Engineer: An arginine juts from a target helix rich in leucine and isoleucine. The protein is an AraC family transcriptional regulator from Rhodobacterales, possibly just one domain, and its partner is an 88-residue minibinder.

Target: MTRHLNLENAIFVQYAAQRLAELGHSSAEIFRAVPFGQSLVGQEEPYTDSRSIASFFQHAAKISEIDLFGLRFGQQTDLRKAGLLGYLALCAPQVLGFLSNLSDYARLFGEALHFDRSQLAETGALTWTYAVDAGTRPEIRGGESRVRTSAPDTAGIELSGQYVEFLVALILSNLRRSSQTRIRLRQVAFCHHRLSGAAEMEEFFGCRVQFGAPENLLRFETDDLTRELATGDPILLRILLQCAASQMKTMMAGERDIASQVEQSISRRLASGTAALETVAQDLGMSPRTLSRKLGDQGTSYFEILEKLREEMATQYLLHSELVLAEIAHLLGYRGLSSFNDAFKRWTGKSPGKFRSGS

Starting binder: MRRRFRRFTFLYTMRIFYQLIRVLMKEYKEKKKKPKDKEEKEKPDEEAEYAFERIIEFFGPPADDLDDEDKKEFKKILDRVKKAFKKM

Analyst: That arginine is target R238, which initially pairs with binder E27 and E47. The binder's first helix makes most of the contacts, flanked by its second and third. Every structure and binding effect here is a computer prediction, with nothing measured. Each mutant is compared with the parent, meaning the best design so far.

Engineer: Give a verdict on Y12R/M14L/F58A: tighter, looser or the same?

Analyst: Predicted tighter, so it becomes the parent. In the first helix, Y12 hydrogen-bonds to target N9; arginine instead forms a salt bridge with target E45 and hydrogen-bonds to the backbone of E44 and K81. L14 loses methionine's contact with target H320, and A58, in the second helix, gives up most of phenylalanine's packing. The arginine plausibly suits that acidic loop, but the pose also shifts, and no substitution can take sole credit.

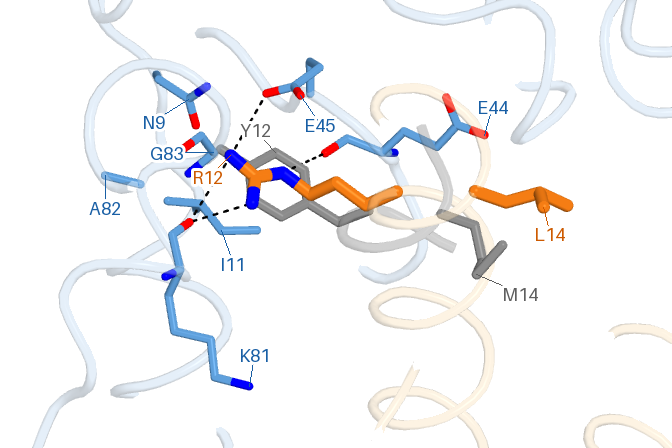
Y12R and M14L near target N9, E44, E45 and K81, with old side chains gray, new ones orange and target residues blue. In every panel, a dashed line is a polar contact in that particular model; the description keeps to bonds found in a majority of the models.

Engineer: Does the E73Y mutant hold on as well as the parent?

Analyst: No, it is predicted to hold less well. Neither side chain at this third-helix position makes steady contact with the target, so the contacts don't explain the loss.

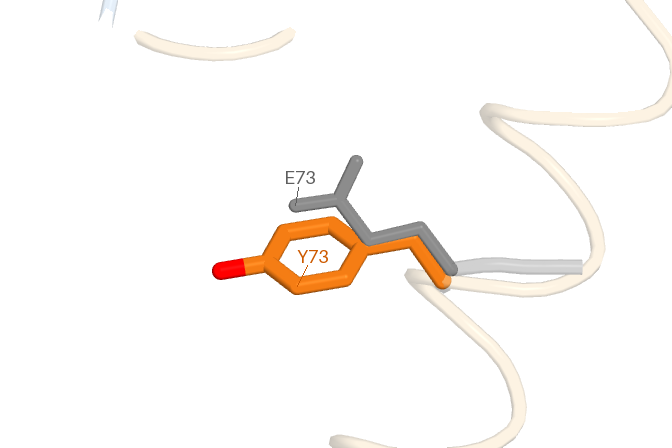
E73Y, with the old binder laid onto the new pose and no target residue close enough to draw.

Engineer: Is T9V/R12Q expected to keep, gain or lose binding?

Analyst: It is expected to lose binding. V9, in the first helix, trades threonine's hydrogen bond to target Y15 for packing. Q12 keeps the bond to the backbone of target E44 but drops the E45 salt bridge and the K81 backbone bond. Losing the positive charge is a plausible cause, though the substitutions come together.

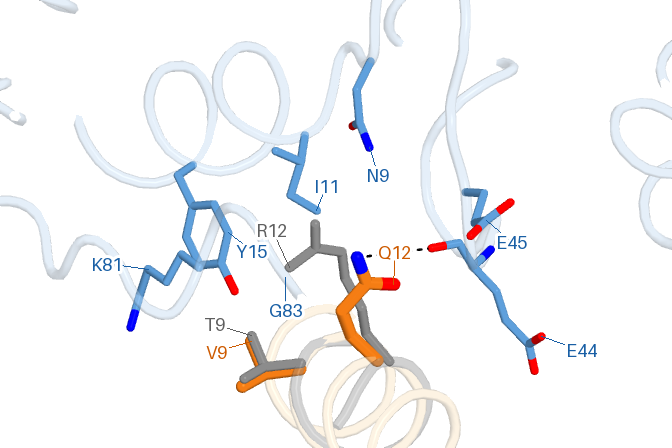
R12Q and T9V near target Y15, E44, E45 and K81.

Engineer: Could I16L/Y18L weaken the interaction?

Analyst: Unlikely; it should strengthen it in the model, and both carry forward. In the first helix, I16 rests against target G83, whereas leucine reaches L84 and Y87. Y18 has no steady partner in the parent, but L18 meets target L323. Both leucines find hydrophobic neighbours, which may explain the gain.

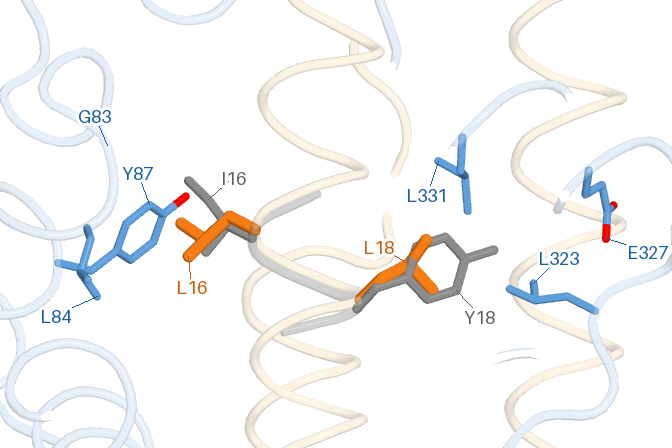
I16L and Y18L near target G83, L84, Y87 and L323.

Engineer: What consequence does R54N/F59L/I77T have?

Analyst: Predicted binding becomes weaker. In the second helix, N54 loses arginine's salt bridge with target D233 and its packing against I235, while L59 still meets target Y87. In the third, T77 moves from target E327 to S321. The missing bridge is my suspect, although new contacts appear elsewhere and nothing isolates it.

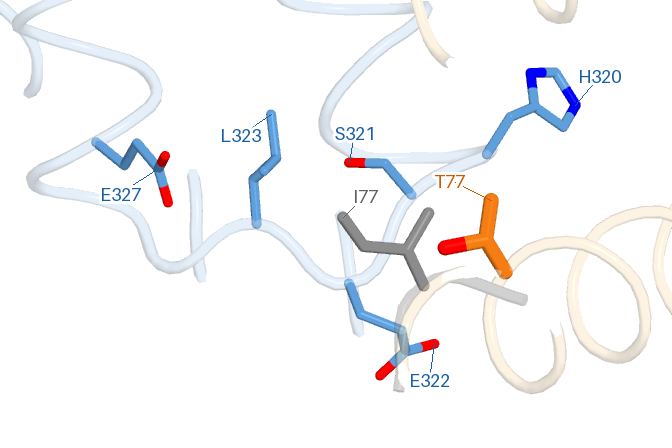
I77T near target S321, E322 and E327.

Engineer: Claim: T9V/I77S and the parent bind about equally. True or false?

Analyst: False; the mutant is predicted to bind better and is the new parent. T9 by now only grazes target Y15, and valine packs against the ring. S77 leaves target E327 for S321 and hydrogen-bonds to the backbone of E322, a bond T77 does not show. A small hydroxyl-bearing side chain may fit this loop well. T9V also appears in a losing mutant, so its effect depends on its companions or is outweighed by them.

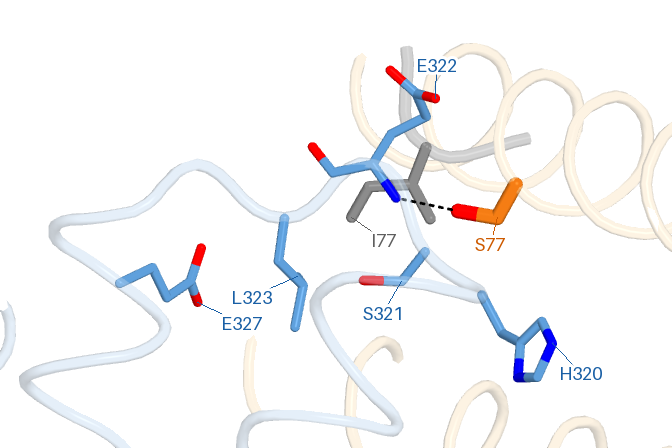
I77S beside target H320, S321, E322 and E327.

Engineer: Your verdict on L14F/I55V?

Analyst: Much looser, by prediction. L14 now lies against target S321 and L323, but phenylalanine contacts H320 instead. V55, in the second helix, packs against target I239, which isoleucine only brushes. Binder R15 and L18 also lose interactions with target Y317. Perhaps the ring is too bulky and disturbs its neighbours, though I55V may contribute.

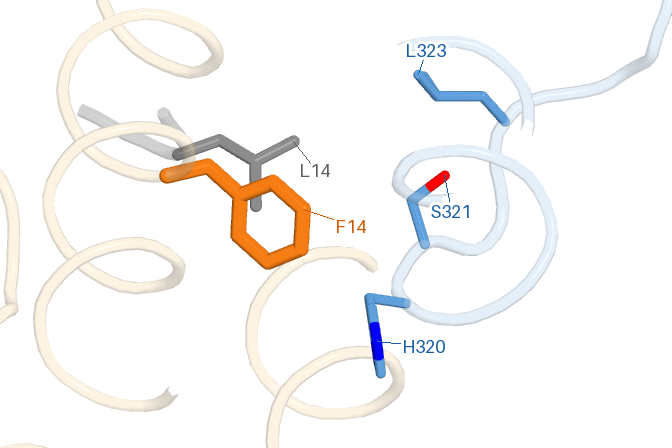
L14F near target H320, S321 and L323.

Engineer: Does the D65E mutant still hold on as well?

Analyst: Yes, even better in the prediction, so it carries forward. Both acids at this second-helix position form a salt bridge with target K81, but glutamate also packs against target Y15. Its extra methylene seems to add reach while preserving the charge. Since it comes alone, this substitution earns the credit.

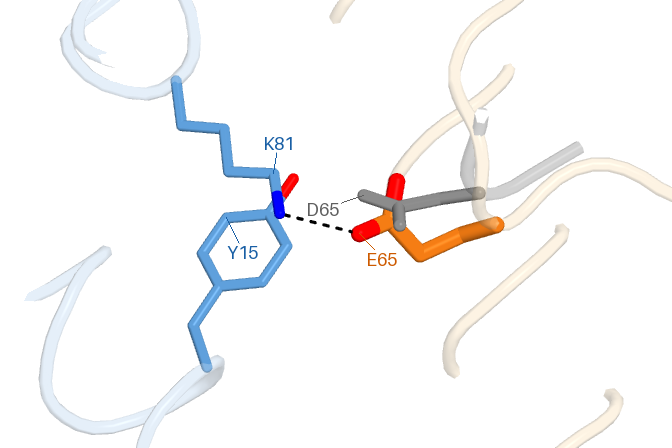
D65E beside target Y15 and K81.

Engineer: Should R12E/V23T keep, gain or lose binding?

Analyst: The prediction is a large loss. The model cannot place this mutant with confidence, so its contacts are unknown. In the parent, R12 pairs with target E45, and V23, further along the first helix, rests on target Q242 and C243. An acid at position 12 would probably be repelled by target E44 and E45, and threonine makes position 23 more polar.

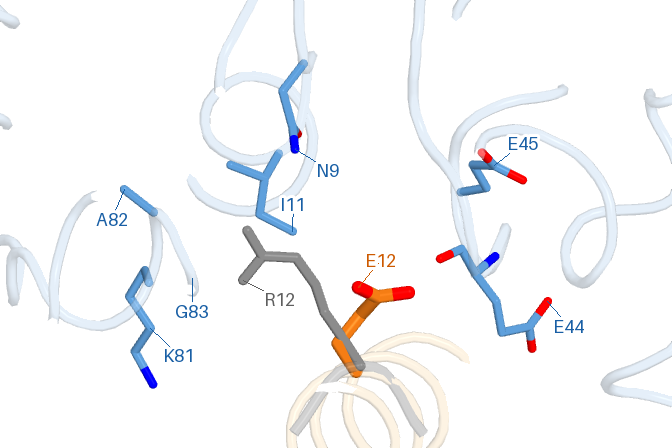
R12E near target I11, E44, E45 and K81.

Engineer: Could P62A/E73L/A84K weaken the interaction?

Analyst: Unlikely; predicted binding strengthens, and this becomes the parent. E73 now sits near the like-charged target E327, whereas leucine packs against target E322. K84, also in the third helix, lies against target H320, which alanine scarcely reaches. A62, in the second, just brushes target Y87, where proline has no steady contact. Relieving repulsion may help, but tyrosine also removes that charge and fares worse on an earlier parent, so shape or the other substitutions may matter.

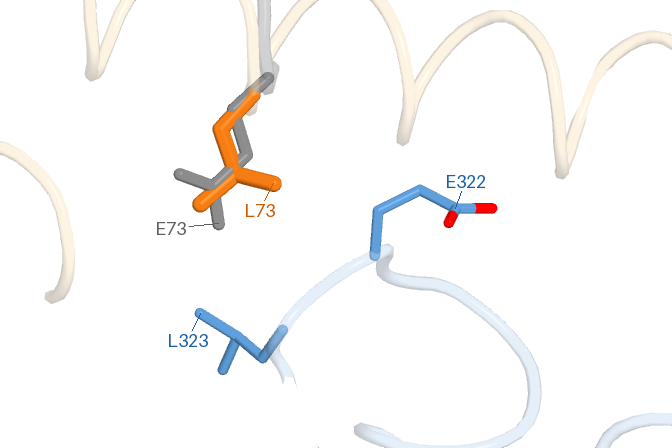
E73L beside target E322 and L323.

Engineer: What does R12M/L20K/R80K do to binding?

Analyst: It becomes far weaker in the model, with no reliable placement of the binder. M12 cannot form the salt bridge with target E45. K20 puts a charge where first-helix leucine meets the hydrophobic patch of target I239, L240 and C243. Binder R80, in the third helix, pairs with target E322 and hydrogen-bonds to the backbone of L319 and R356, a network lysine may not reproduce. Any of these could be costly.

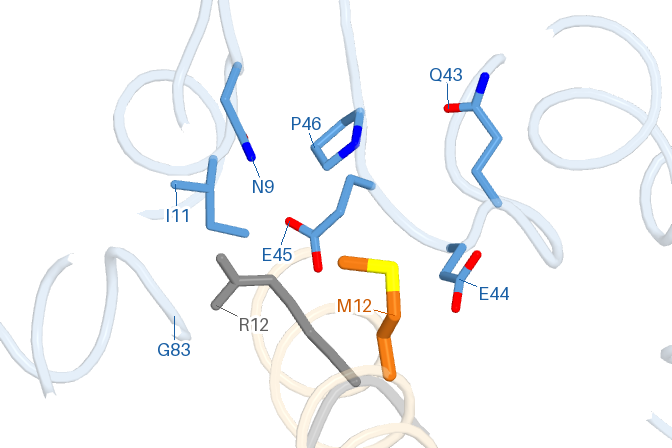
R12M, with the mutant laid onto the earlier design's pose, near target I11, E44 and E45.

Engineer: True or false: R22K/K76R and the parent bind about equally.

Analyst: True, as predicted, and the parent stays. K22, in the first helix, has only a glancing contact with target Q316, where arginine packs. R76, in the third, rests against target E322 as lysine does. Both swaps keep a long, positive side chain, which may be why they are tolerated together.

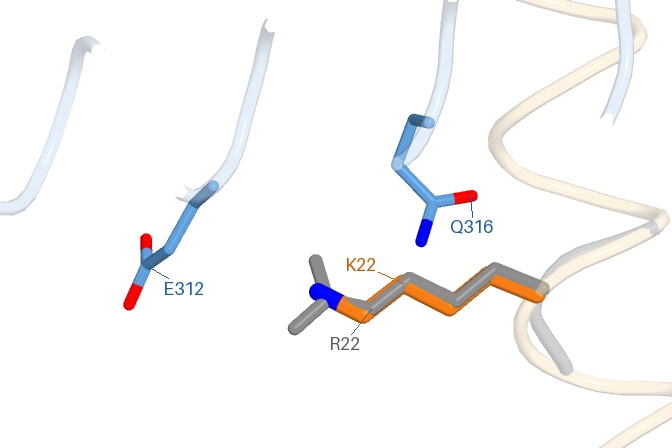
R22K near target E312 and Q316.

Engineer: Tighter, looser or the same for R7K/E27R/K76G?

Analyst: Predicted far looser. In the first helix, E27 has a salt bridge with target R238 and a hydrogen bond to Q242; R27 loses both and sets positive charge against positive. K7, in the same helix, loses arginine's bridge to target E327. G76 gives up most of the contact with target E322, and glycine tends to destabilize helices. The charge reversal looks damaging, but its share is unknown.

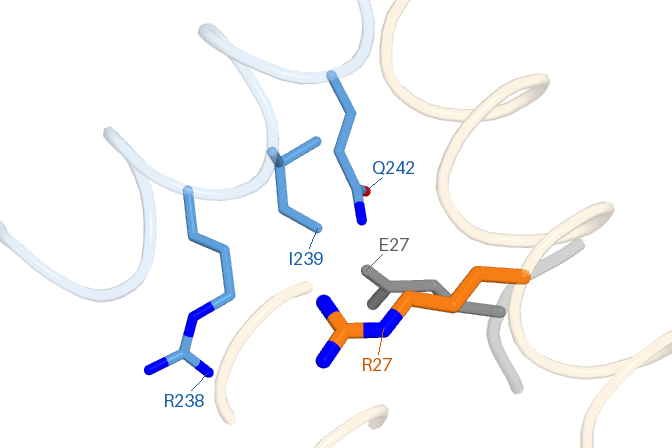
E27R near target R238, I239 and Q242.

Engineer: Does R15K/V23T hold the target as well as before?

Analyst: No, its predicted hold is weaker. R15, in the first helix, hydrogen-bonds to the backbone of target Q43 and packs against E44 and Y317. Lysine exchanges these for a salt bridge with E44. T23 keeps valine's neighbours, target I239, Q242 and C243. The new bridge evidently does not make up for what the pair of substitutions costs.

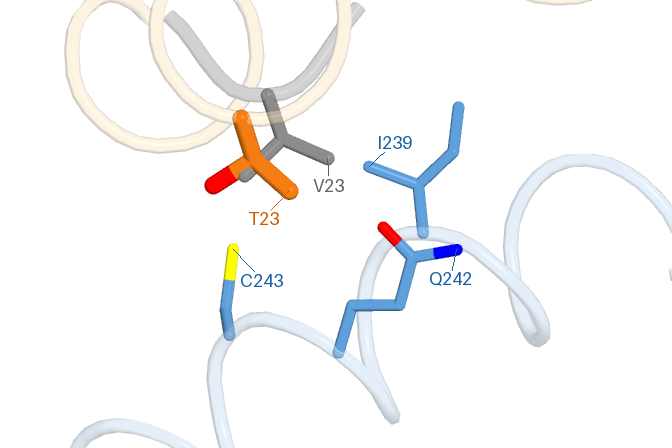
V23T near target I239, Q242 and C243.

Engineer: Is E27H/L73Y likely to keep, gain or lose binding?

Analyst: It is predicted to lose a great deal. H27 has no steady contact, abandoning target R238 and Q242, and Y73 hardly reaches target E322, where leucine packs. This fits a need for an acid at position 27, but tyrosine at 73 also fares poorly on its own earlier, so both may contribute.

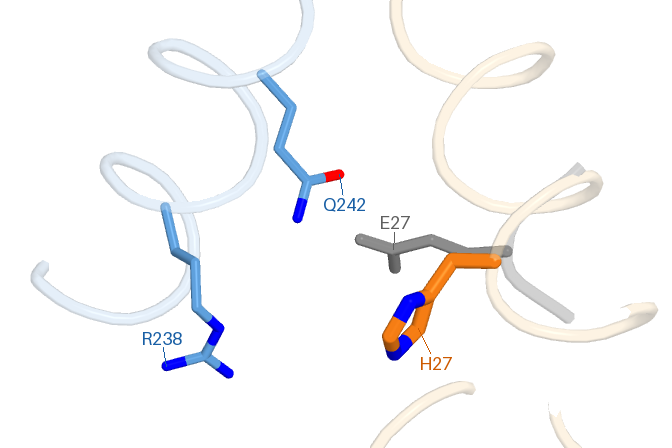
E27H near target R238 and Q242.

Engineer: Could V23T alone weaken the interaction?

Analyst: Yes, the model says it weakens it. Threonine is about valine's size and meets the same target residues, I239, Q242 and C243, but replaces a methyl with a hydroxyl that shows no hydrogen bond. Burying an unpaired polar group probably carries a cost. V23T could thus account for the R15K/V23T loss, leaving R15K unresolved.

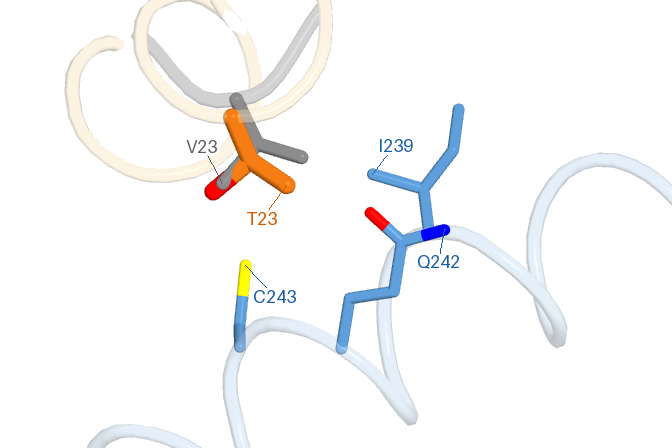
V23T beside target I239, Q242 and C243.

Engineer: Which design comes out best overall?

Analyst: The parent that results from P62A/E73L/A84K, which also carries T9V/Y12R/M14L/I16L/Y18L/F58A/D65E/I77S. It is predicted to bind far better than the start, with a confidently modelled interface.

Final binder: MRRRFRRFVFLRTLRLFLQLIRVLMKEYKEKKKKPKDKEEKEKPDEEAEYAFERIIEAFGPAADELDDEDKKLFKKSLDRVKKKFKKM

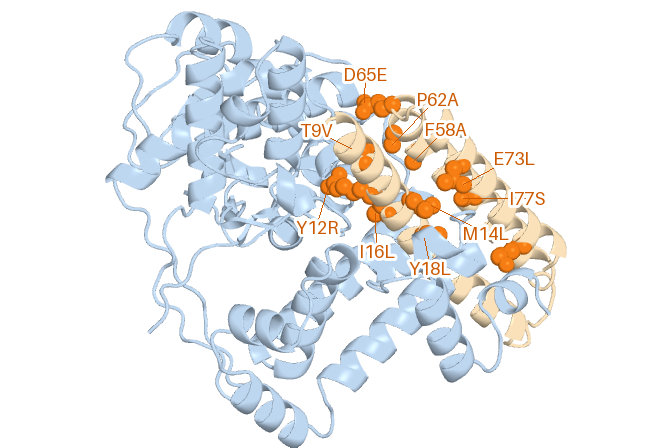
The whole final complex, with the target pale blue, the binder pale orange and side chains that differ from the start as orange spheres.

Engineer: So what does this target want from a binder?

Analyst: The predictions favor a first helix with a hydrophobic face: binder L14 against target S321 and L323, L16 against L84 and Y87, L18 against Y317 and H320, and L20 and V23 against I239 and C243. Around that face they favor matched charges: binder R12 for target E45, E27 for R238, R54 for D233, E65 for K81, and R7 for E327. Along the target's loop from H320 to E322, they favor binder L73, a small S77 and the hydrogen-bonding R80.

Single substitutions support glutamate over aspartate at 65 and argue against threonine at 23 and tyrosine at 73. The remaining cautions are inferred from combined changes: avoid removing or reversing the charges at 12 and 27, dropping the arginine at 54, burying a charge at 20, or putting a bulky ring at 14.